# Side-chain changes at a nanobody interface with a bacterial tautomerase-like protein

The site on this bacterial 4-oxalocrotonate tautomerase-like domain-containing protein posed a mixed chemical problem. Its helices and loops placed aromatic and aliphatic side chains beside charged and polar groups, so a binder had to cover nonpolar surface without stranding groups that need water or a hydrogen-bonding partner. A 113-residue nanobody (VHH) was mutated against this site, and each mutant was compared with the incumbent, the best design up to that point. All structures and outcomes were computed predictions rather than measurements.

Target sequence: MPITVHATEGVLSGDAEQQVFAELTHAFLNRHQLVGNAFLTPNVIGEINVIPKGKSFAGGKPNDIVVIELKVPSFALATPEQKQGFVADATEIVSRATGGRHPKERIFVNMVHAIDGLWGIAGTTYTNTDLLDAVGRAG

Starting nanobody: QVQLQESGGGLVQPGGSLRLSCAASGTSSSLDFAGWYRQAPGKERELVASIFPGGVIIYAESVEGRFTISRDNVKNTLYLQMNSLKPEDTAMYYCRDGRDNSWGQGTQVTVSS

Predicted structure:
């Protein structure tokens, strides 16, 4: 389950990035009541993409932004409560990481549900039932 | 550890229906992440239907539209309503709690004319 953070250069420090991804991973697992699951935890992966100064825009004008993007199975973050809860968590996590210097109205969260059977992990494809089986086995 | 006991299996004609039950006991059981598996002779055990935390339900393609998983939180029981049964549904059916990887003993379903 990749979590990608796009942030304009200077919005997040290098030290803050590690904390952001630790907290985002916890928030994702917590919204499913699966904190500590041995299959899910290492498979919630993250990356940061730093946008050079002057190359990010809001309303067609240069501006600093943060975009948090998730690609998850269709059973993950599937309820309105889970969606709203994660959006709120992720927004607060990033806002704290910037010391409140980056406004929340320029923190965006979007989610994409992956097509069933298109998860490749360690050379193996996983369907939704395969993923649920693996999560359950890791108990 | 959760203790699981399945019931409701039997012999049924093609097109028939059965309802499986899985009674859970144990101080931490909620069946909020639980499912039904089946194993036909010579095949691997496969997930048939599962409830995921938050109430999302996932079915295997082969049973979608014919089988319905549900739970009763008061009785701490997981159900599988199986309609329009086919000979290929013949298998030993198992209940599983995905929070502690516990299995029931299984109940046999046989679909034969």
């Amino acid at each position: 389950m990749p979590i990608t953070v796009h942030a304009t250069e200077g919005v997040l420090s290098g030290d803050a990035e590690q904390q952001v991804f630790a907290e985002l991973t916890h928030a994702f697992l917590n919204r499913h009541q699966l904190v500590g699951n041995a299959f899910l935890t290492p498979n919630v992966i993250g990356e940061i993409n730093v946008i050079p100064k002057g190359k990010s825009f809001a309303g067609g004008k240069p501006n600093d932004i943060v975009v948090i993007e998730l690609k998850v199975p269709s059973f993950a973050l599937a309820t309105p409560e889970q969606k709203q809860g994660f959006v709120a968590d992720a927004t607060e996590i990033v806002s704290r990481a910037t010391g409140g210097r980056h406004p929340k109205e320029r923190i965006f969260v979007n989610m994409v549900h992956a097509i069933d059977g298109l998860w490749g992990i360690a050379g193996t494809t996983y369907t939704n039932t395969d993923l649920l089986d693996a999560v359950g086995r890791a108990g | 550890q959760v203790q699981l006991q399945e019931s409701g299996g039997g012999l049924v004609q093609p097109g028939g229906s059965l309802r499986l039950s899985c009674a859970a006991s144990g101080t931490s059981s909620s069946l909020d992440f639980a499912g039904w598996y089946r194993q036909a002779p010579g095949k691997e055990r496969e997930l048939v239907a599962s409830i995921f935390p938050g109430g999302v339900i996932i079915y295997a393609e082969s049973v979608e539209g014919r089988f319905t998983i549900s739970r009763d939180n008061v009785k701490n029981t997981l159900y599988l309503q199986m309609n329009s049964l086919k000979p290929e549904d013949t298998a030993m059916y198992y209940c599983r709690d995905g929070r502690d990887n516990s299995w029931g003993q299984g109940t046999q379903v046989t679909v034969s004319s």

Numbering is sequential along each chain and follows no antibody scheme.

## I58V

In the I58V mutant, the predicted interaction with the target was strengthened. In CDR2, valine met the same target residues as isoleucine had: Phe75, Asn128 and Leu132. Binder Leu47 gained contact with target Leu132 and Asp133, while binder Asn101 lost a hydrogen bond to the backbone of target Arg137. The shorter side chain may have let the framework settle closer. This mutant became the incumbent.

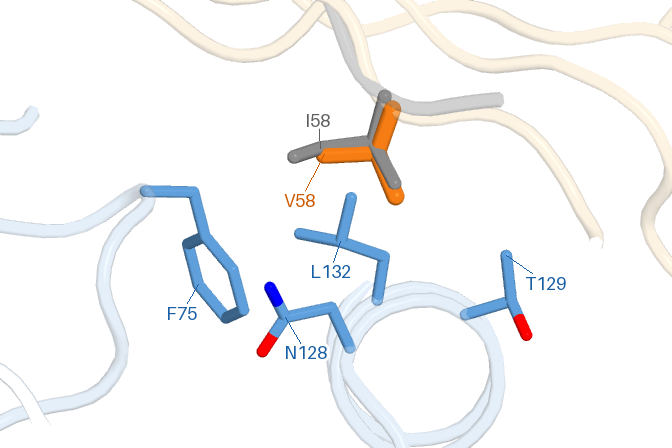
I58V beside target Phe75, Asn128, Thr129 and Leu132, with the old side chain gray, the new one orange and target residues blue. These views use one predicted model apiece and draw its polar contacts as dashes; a bond that most other predictions lack is treated as absent in the text.

## F52Y

With F52Y, the binder was predicted to grip the target far worse. Phe52 of CDR2 had nestled among target His32, Leu34, Phe75 and Leu132, but the mutant could not be placed reliably. Tyrosine adds only a hydroxyl, which may have lacked room or a partner in this largely nonpolar setting. Phe52 was retained.

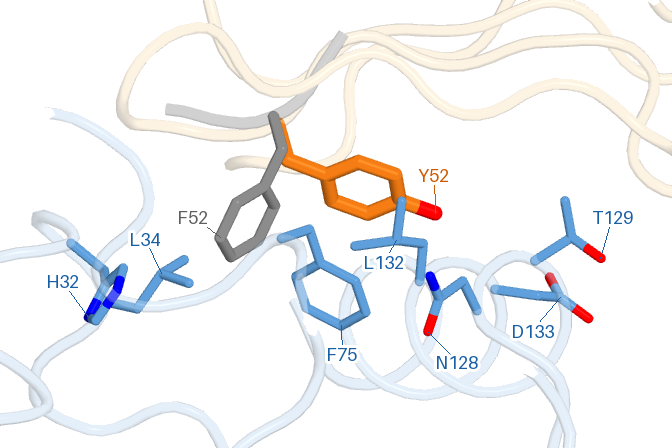
F52Y laid onto the incumbent's pose, with target residues including His32, Leu34, Phe75 and Leu132.

## G98L

Modelling indicated that G98L strengthened the interface. Gly98 of CDR3 had only grazed target Gly136 and Gly139, whereas leucine rested against Gly136. A helical glycine leaves its backbone exposed, and leucine plausibly covered that flat spot. Binder Phe33 also gained contact with target Leu132, although binder Arg96 lost a hydrogen bond to the Gly136 backbone. G98L joined I58V in the incumbent.

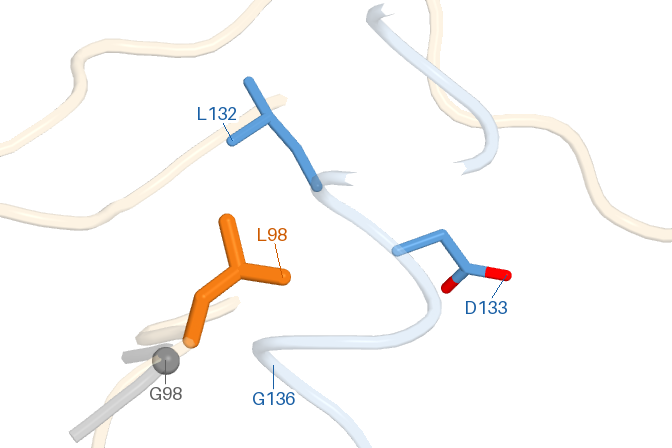
G98L with target Leu132, Asp133 and Gly136.

## R99L

Once the binder acquired R99L, the complex was expected to be far less stable. Arg99 of CDR3 had hydrogen-bonded to the backbone of target Gln33, and no dependable binding mode emerged with leucine. An aliphatic side chain cannot donate that bond, which may have helped hold the loop against the target. The mutation was discarded.

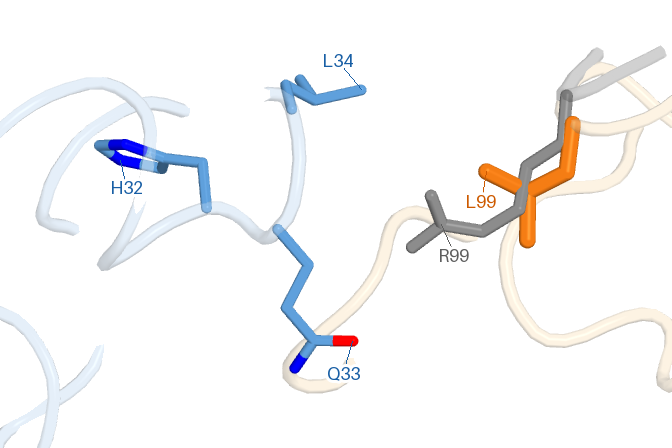
R99L superimposed on the incumbent's pose, with target His32, Gln33 and Leu34.

## G54S

Predicted binding strength for the G54S mutant was far lower than for the incumbent. Gly54 of CDR2 had made only glancing contact with target Thr79 and Gln82, and the mutant's placement was uncertain. Those contacts did not explain the drop, although the loop may have needed glycine's small size or backbone freedom. Glycine stayed.

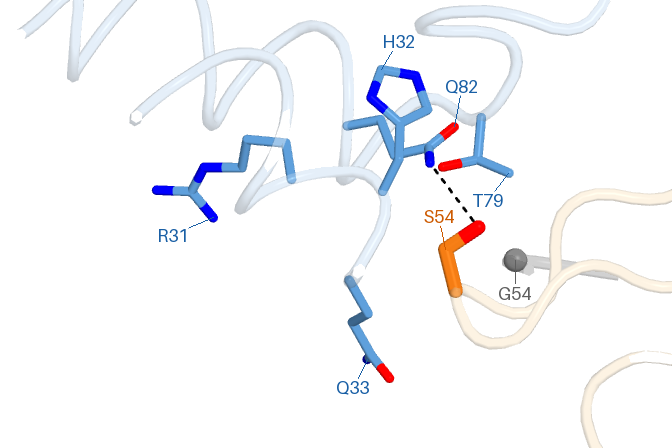
G54S with target Arg31, His32, Gln33, Thr79 and Gln82.

## L31V

In the L31V mutant, the modelled interaction was greatly weakened. Leu31 of CDR1 had no persistent target contact, yet valine left the complex without a reliable arrangement. Contacts offered no explanation; an indirect effect on the loop carrying binder Phe33 was one possibility. Leu31 was kept.

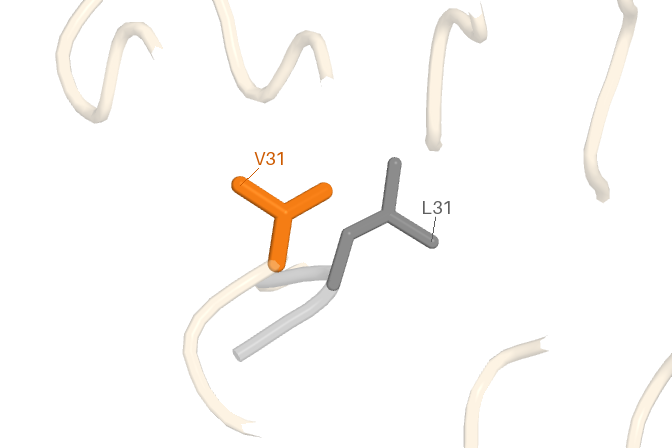
L31V, with no target residue close enough to be drawn.

## N101G

With N101G, the binder was predicted to grip the target about as well as before. Asn101 of CDR3 had touched target Arg137 in the starting design but had no lasting contact in the incumbent, and glycine made none either. The side chain apparently contributed little by this stage. The mutation was not adopted.

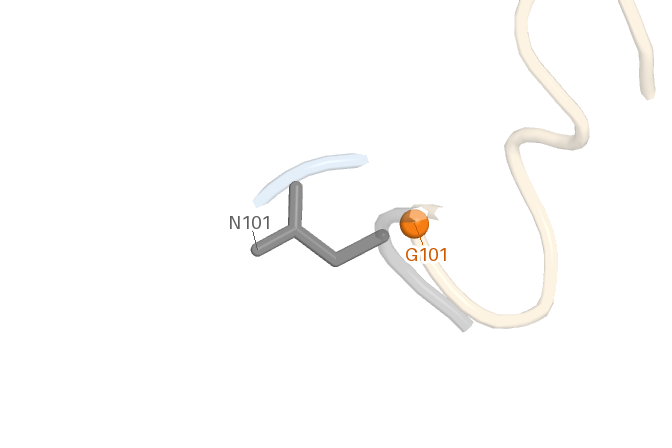
N101G, with no target residue within drawing range.

## R99N

According to the model, R99N sharply weakened the interface. The incumbent's hydrogen bond from binder Arg99 to the backbone of target Gln33 gave way to a poorly defined complex. Asparagine can donate hydrogen bonds but is much shorter than arginine, suggesting that polarity without reach or charge was insufficient. The incumbent stood.

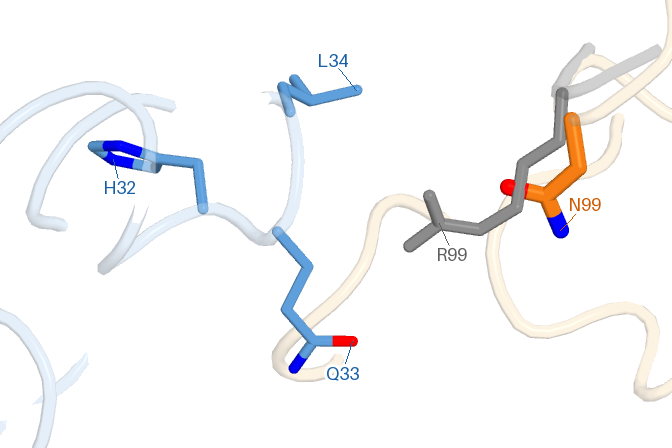
R99N laid onto the incumbent's pose, beside target His32, Gln33 and Leu34.

## L98V

With L98V in the binder, the complex was expected to be much less stable. Leu98 of CDR3 had lain against target Gly136, whereas the valine mutant had no trustworthy docked position. Valine is shorter and branches at the β-carbon, so it may have fitted the helix poorly or constrained the loop. Leucine was retained.

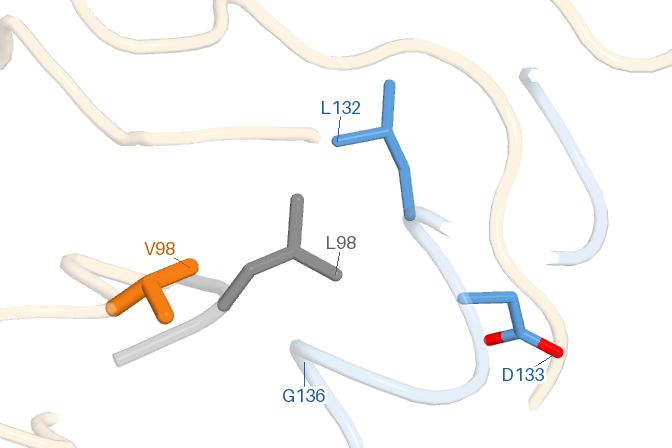
L98V with target Leu132, Asp133 and Gly136.

## R99V

Computed binding strength for the R99V mutant fell far below the incumbent's. Valine removed the CDR3 side chain that bonded to the backbone of target Gln33, and no convincing complex was obtained. Together with leucine and asparagine, this pointed to a need for arginine's long, charged donor. Arg99 remained.

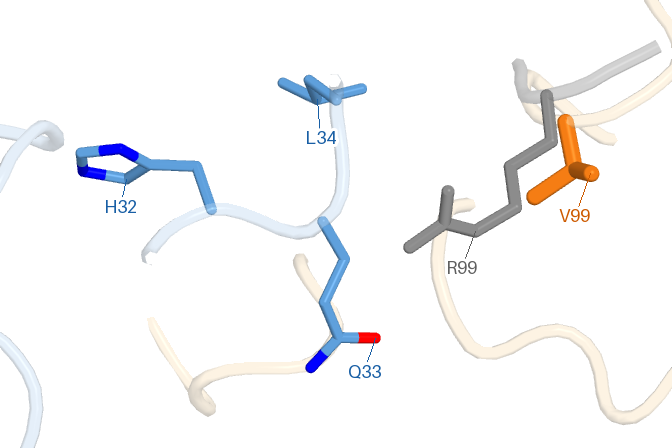
R99V overlaid on the incumbent's pose, with target His32, Gln33 and Leu34.

## I57T

In the I57T mutant, the predicted interaction was preserved. Neither isoleucine nor threonine at this CDR2 position engaged the target consistently, although the flanking binder residues Val56 and Val58 both met target Phe75 in the incumbent. The side chain probably faced away from the interface, where a hydroxyl cost little. The incumbent was unchanged.

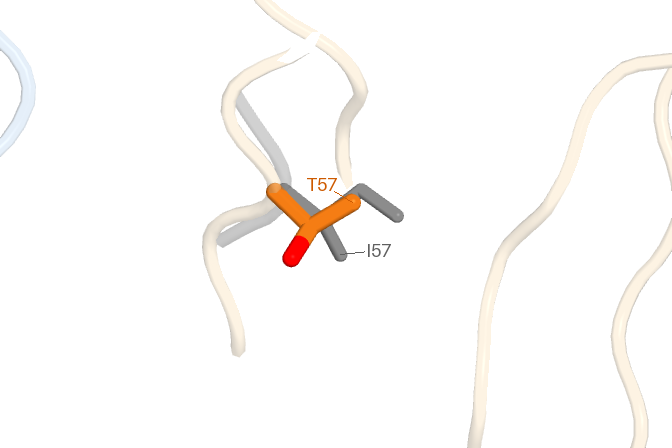
I57T, with no target residue near enough to be shown.

## L98T

With L98T, the modelled grip on the target was far worse. Threonine in CDR3 still contacted target Gly136, binder Val58 gained contact with target Thr129, and binder Arg96 no longer lay near the like charge of target Arg137. These changes did not account for the loss. As with valine, a short, β-branched side chain seemed a poor substitute for leucine, which was kept.

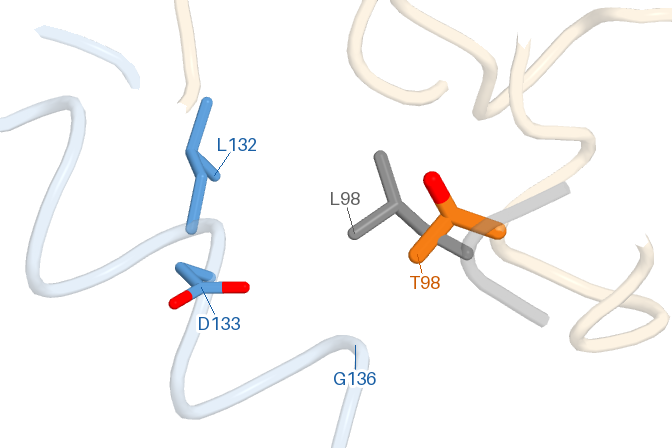
L98T beside target Leu132, Asp133 and Gly136.

## S50L

Modelling indicated that S50L severely weakened the interface. Ser50 of CDR2 had only brushed target Leu132, and the leucine mutant could not be positioned with confidence. Binder Phe33, Leu47, Phe52 and Val58 already surrounded Leu132, so extra bulk may have crowded the existing packing. The mutation was dropped.

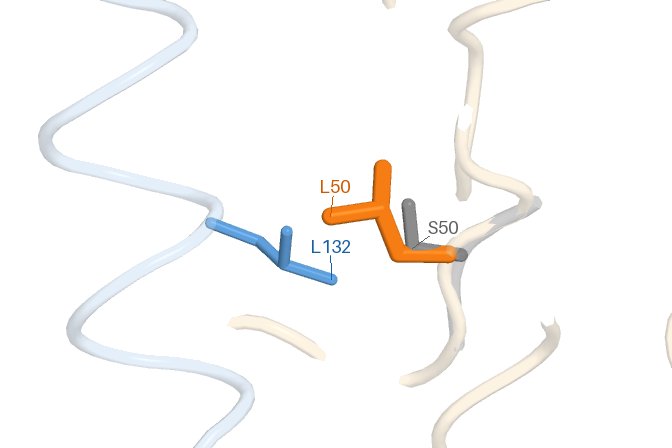
S50L laid onto the incumbent's pose, with target Leu132.

## P53L

Once the binder acquired P53L, the complex was expected to be less stable. Pro53 of CDR2 had formed a backbone hydrogen bond with target Gln82. Leucine instead leaned against target His32 and Gln33, while binder Val58 gained contact with target Thr129 and binder Phe33 lost target Leu34. The new packing apparently did not repay the lost hydrogen bond, and proline stayed.

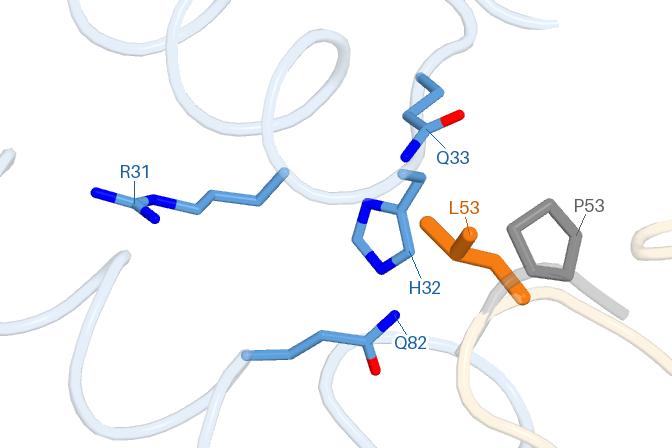
P53L with target Arg31, His32, Gln33 and Gln82.

## F33L

Predicted binding strength for the F33L mutant was lower than for the incumbent. Phe33 of CDR1 had spanned target Leu34, Leu132, Val135 and Gly136, whereas leucine only skimmed Leu34, Leu132 and Val135. Binder Arg96 gained packing against Gly136 and a hydrogen bond to its backbone, and was no longer close to target Arg137. Losing the broad aromatic face probably outweighed these gains. Phe33 was retained.

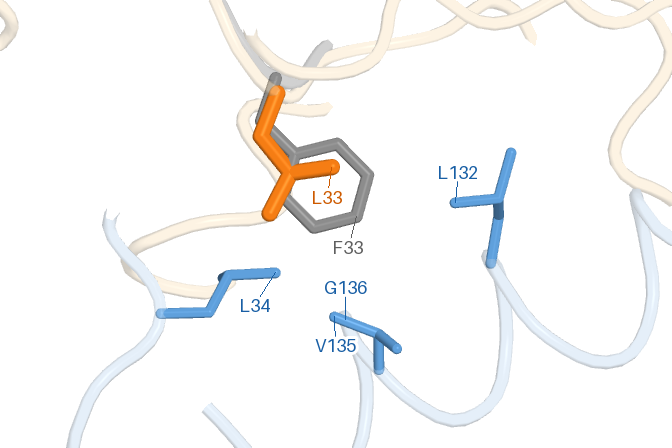
F33L with target Leu34, Leu132, Val135 and Gly136.

## V58S

In the V58S mutant, the computed interaction was greatly weakened. Val58 of CDR2 had fitted against target Phe75, Asn128 and Leu132, and serine yielded no well-defined complex. Given the earlier gain from isoleucine to valine, the position appeared to reward a smaller side chain only while enough nonpolar surface remained. Valine was kept.

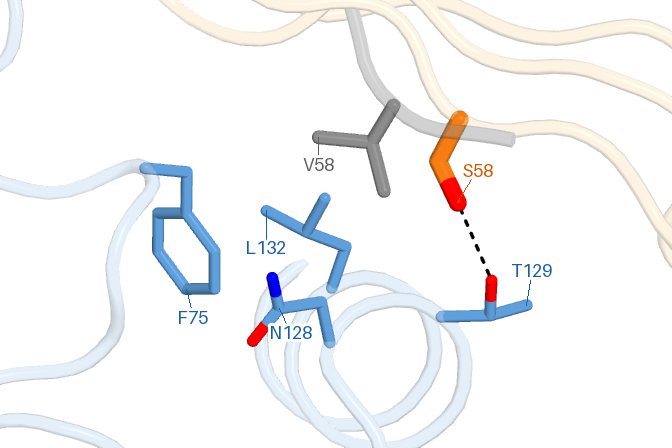
V58S with target Phe75, Asn128, Thr129 and Leu132.

## P53V

With P53V, the predicted grip on the target was about the same. Valine kept the CDR2 backbone hydrogen bond to target Gln82 and added contact with target His32, while binder Phe33 and Val58 lost contact with target Leu34 and Phe75, respectively. The contrast with leucine suggested that the hydrogen bond mattered more than the proline ring. The mutation was not carried forward.

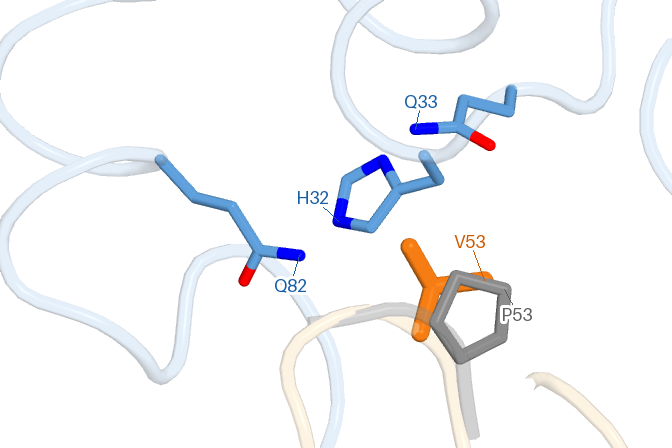
P53V with target His32, Gln33 and Gln82.

## R96P

According to the model, R96P drastically weakened the interface. Arg96 of CDR3 had formed a salt bridge with target Asp133, despite lying near the positive target Arg137, and the mutant had no credible placement. Proline both removes the charge and restricts the backbone, and either effect could have been responsible. Arg96 was retained.

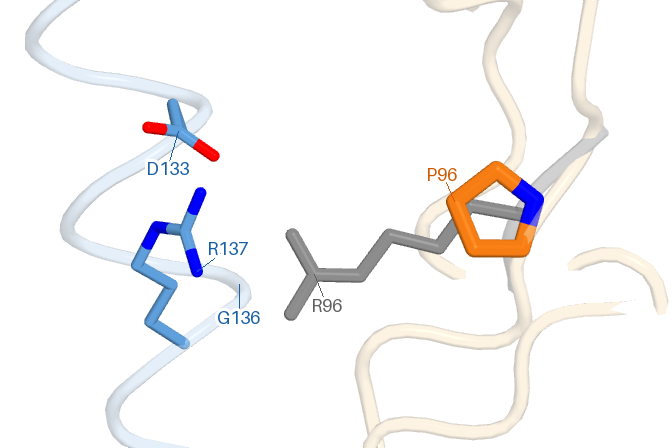
R96P superimposed on the incumbent's pose, with target Asp133, Gly136 and Arg137.

## The final design and the target's preferences

The best design carried I58V and G98L. It was predicted to bind far better than the starting nanobody, with moderate confidence in the modelled interface.

Final nanobody: QVQLQESGGGLVQPGGSLRLSCAASGTSSSLDFAGWYRQAPGKERELVASIFPGGVIVYAESVEGRFTISRDNVKNTLYLQMNSLKPEDTAMYYCRDLRDNSWGQGTQVTVSS

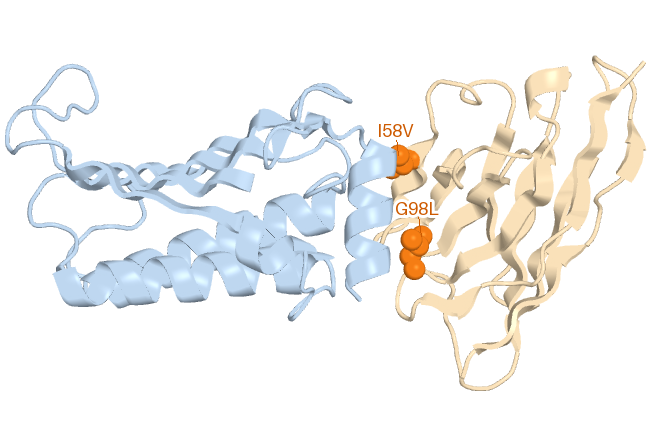
The final complex, with the target pale blue, the binder pale orange and the side chains changed by I58V and G98L as orange spheres.

The predictions favored closely fitted nonpolar cover over target Leu34, Phe75, Leu132 and Val135. On the binder, this meant phenylalanine at positions 33 and 52 and a compact valine at 58, with leucine at 98 extending the cover to target Gly136. The favored polar links ran from binder Arg96 to target Asp133, from binder Arg99 to the backbone of target Gln33, and through a backbone hydrogen bond between binder position 53, as proline or valine, and target Gln82. Binder Tyr37 also hydrogen-bonded to Asp133, and binder Leu47 and Val56 added packing, but these positions were not varied.

In the binder, the predictions disfavored a hydroxyl at 52 or 58, leucine at 33, 50 or 53, short β-branched residues at 98, and every tested replacement of Arg96 or Arg99. Positions 57 and 101 tolerated the mutations tried, but sparse contact did not guarantee tolerance, since the predictions also strongly favored keeping Leu31 and Gly54.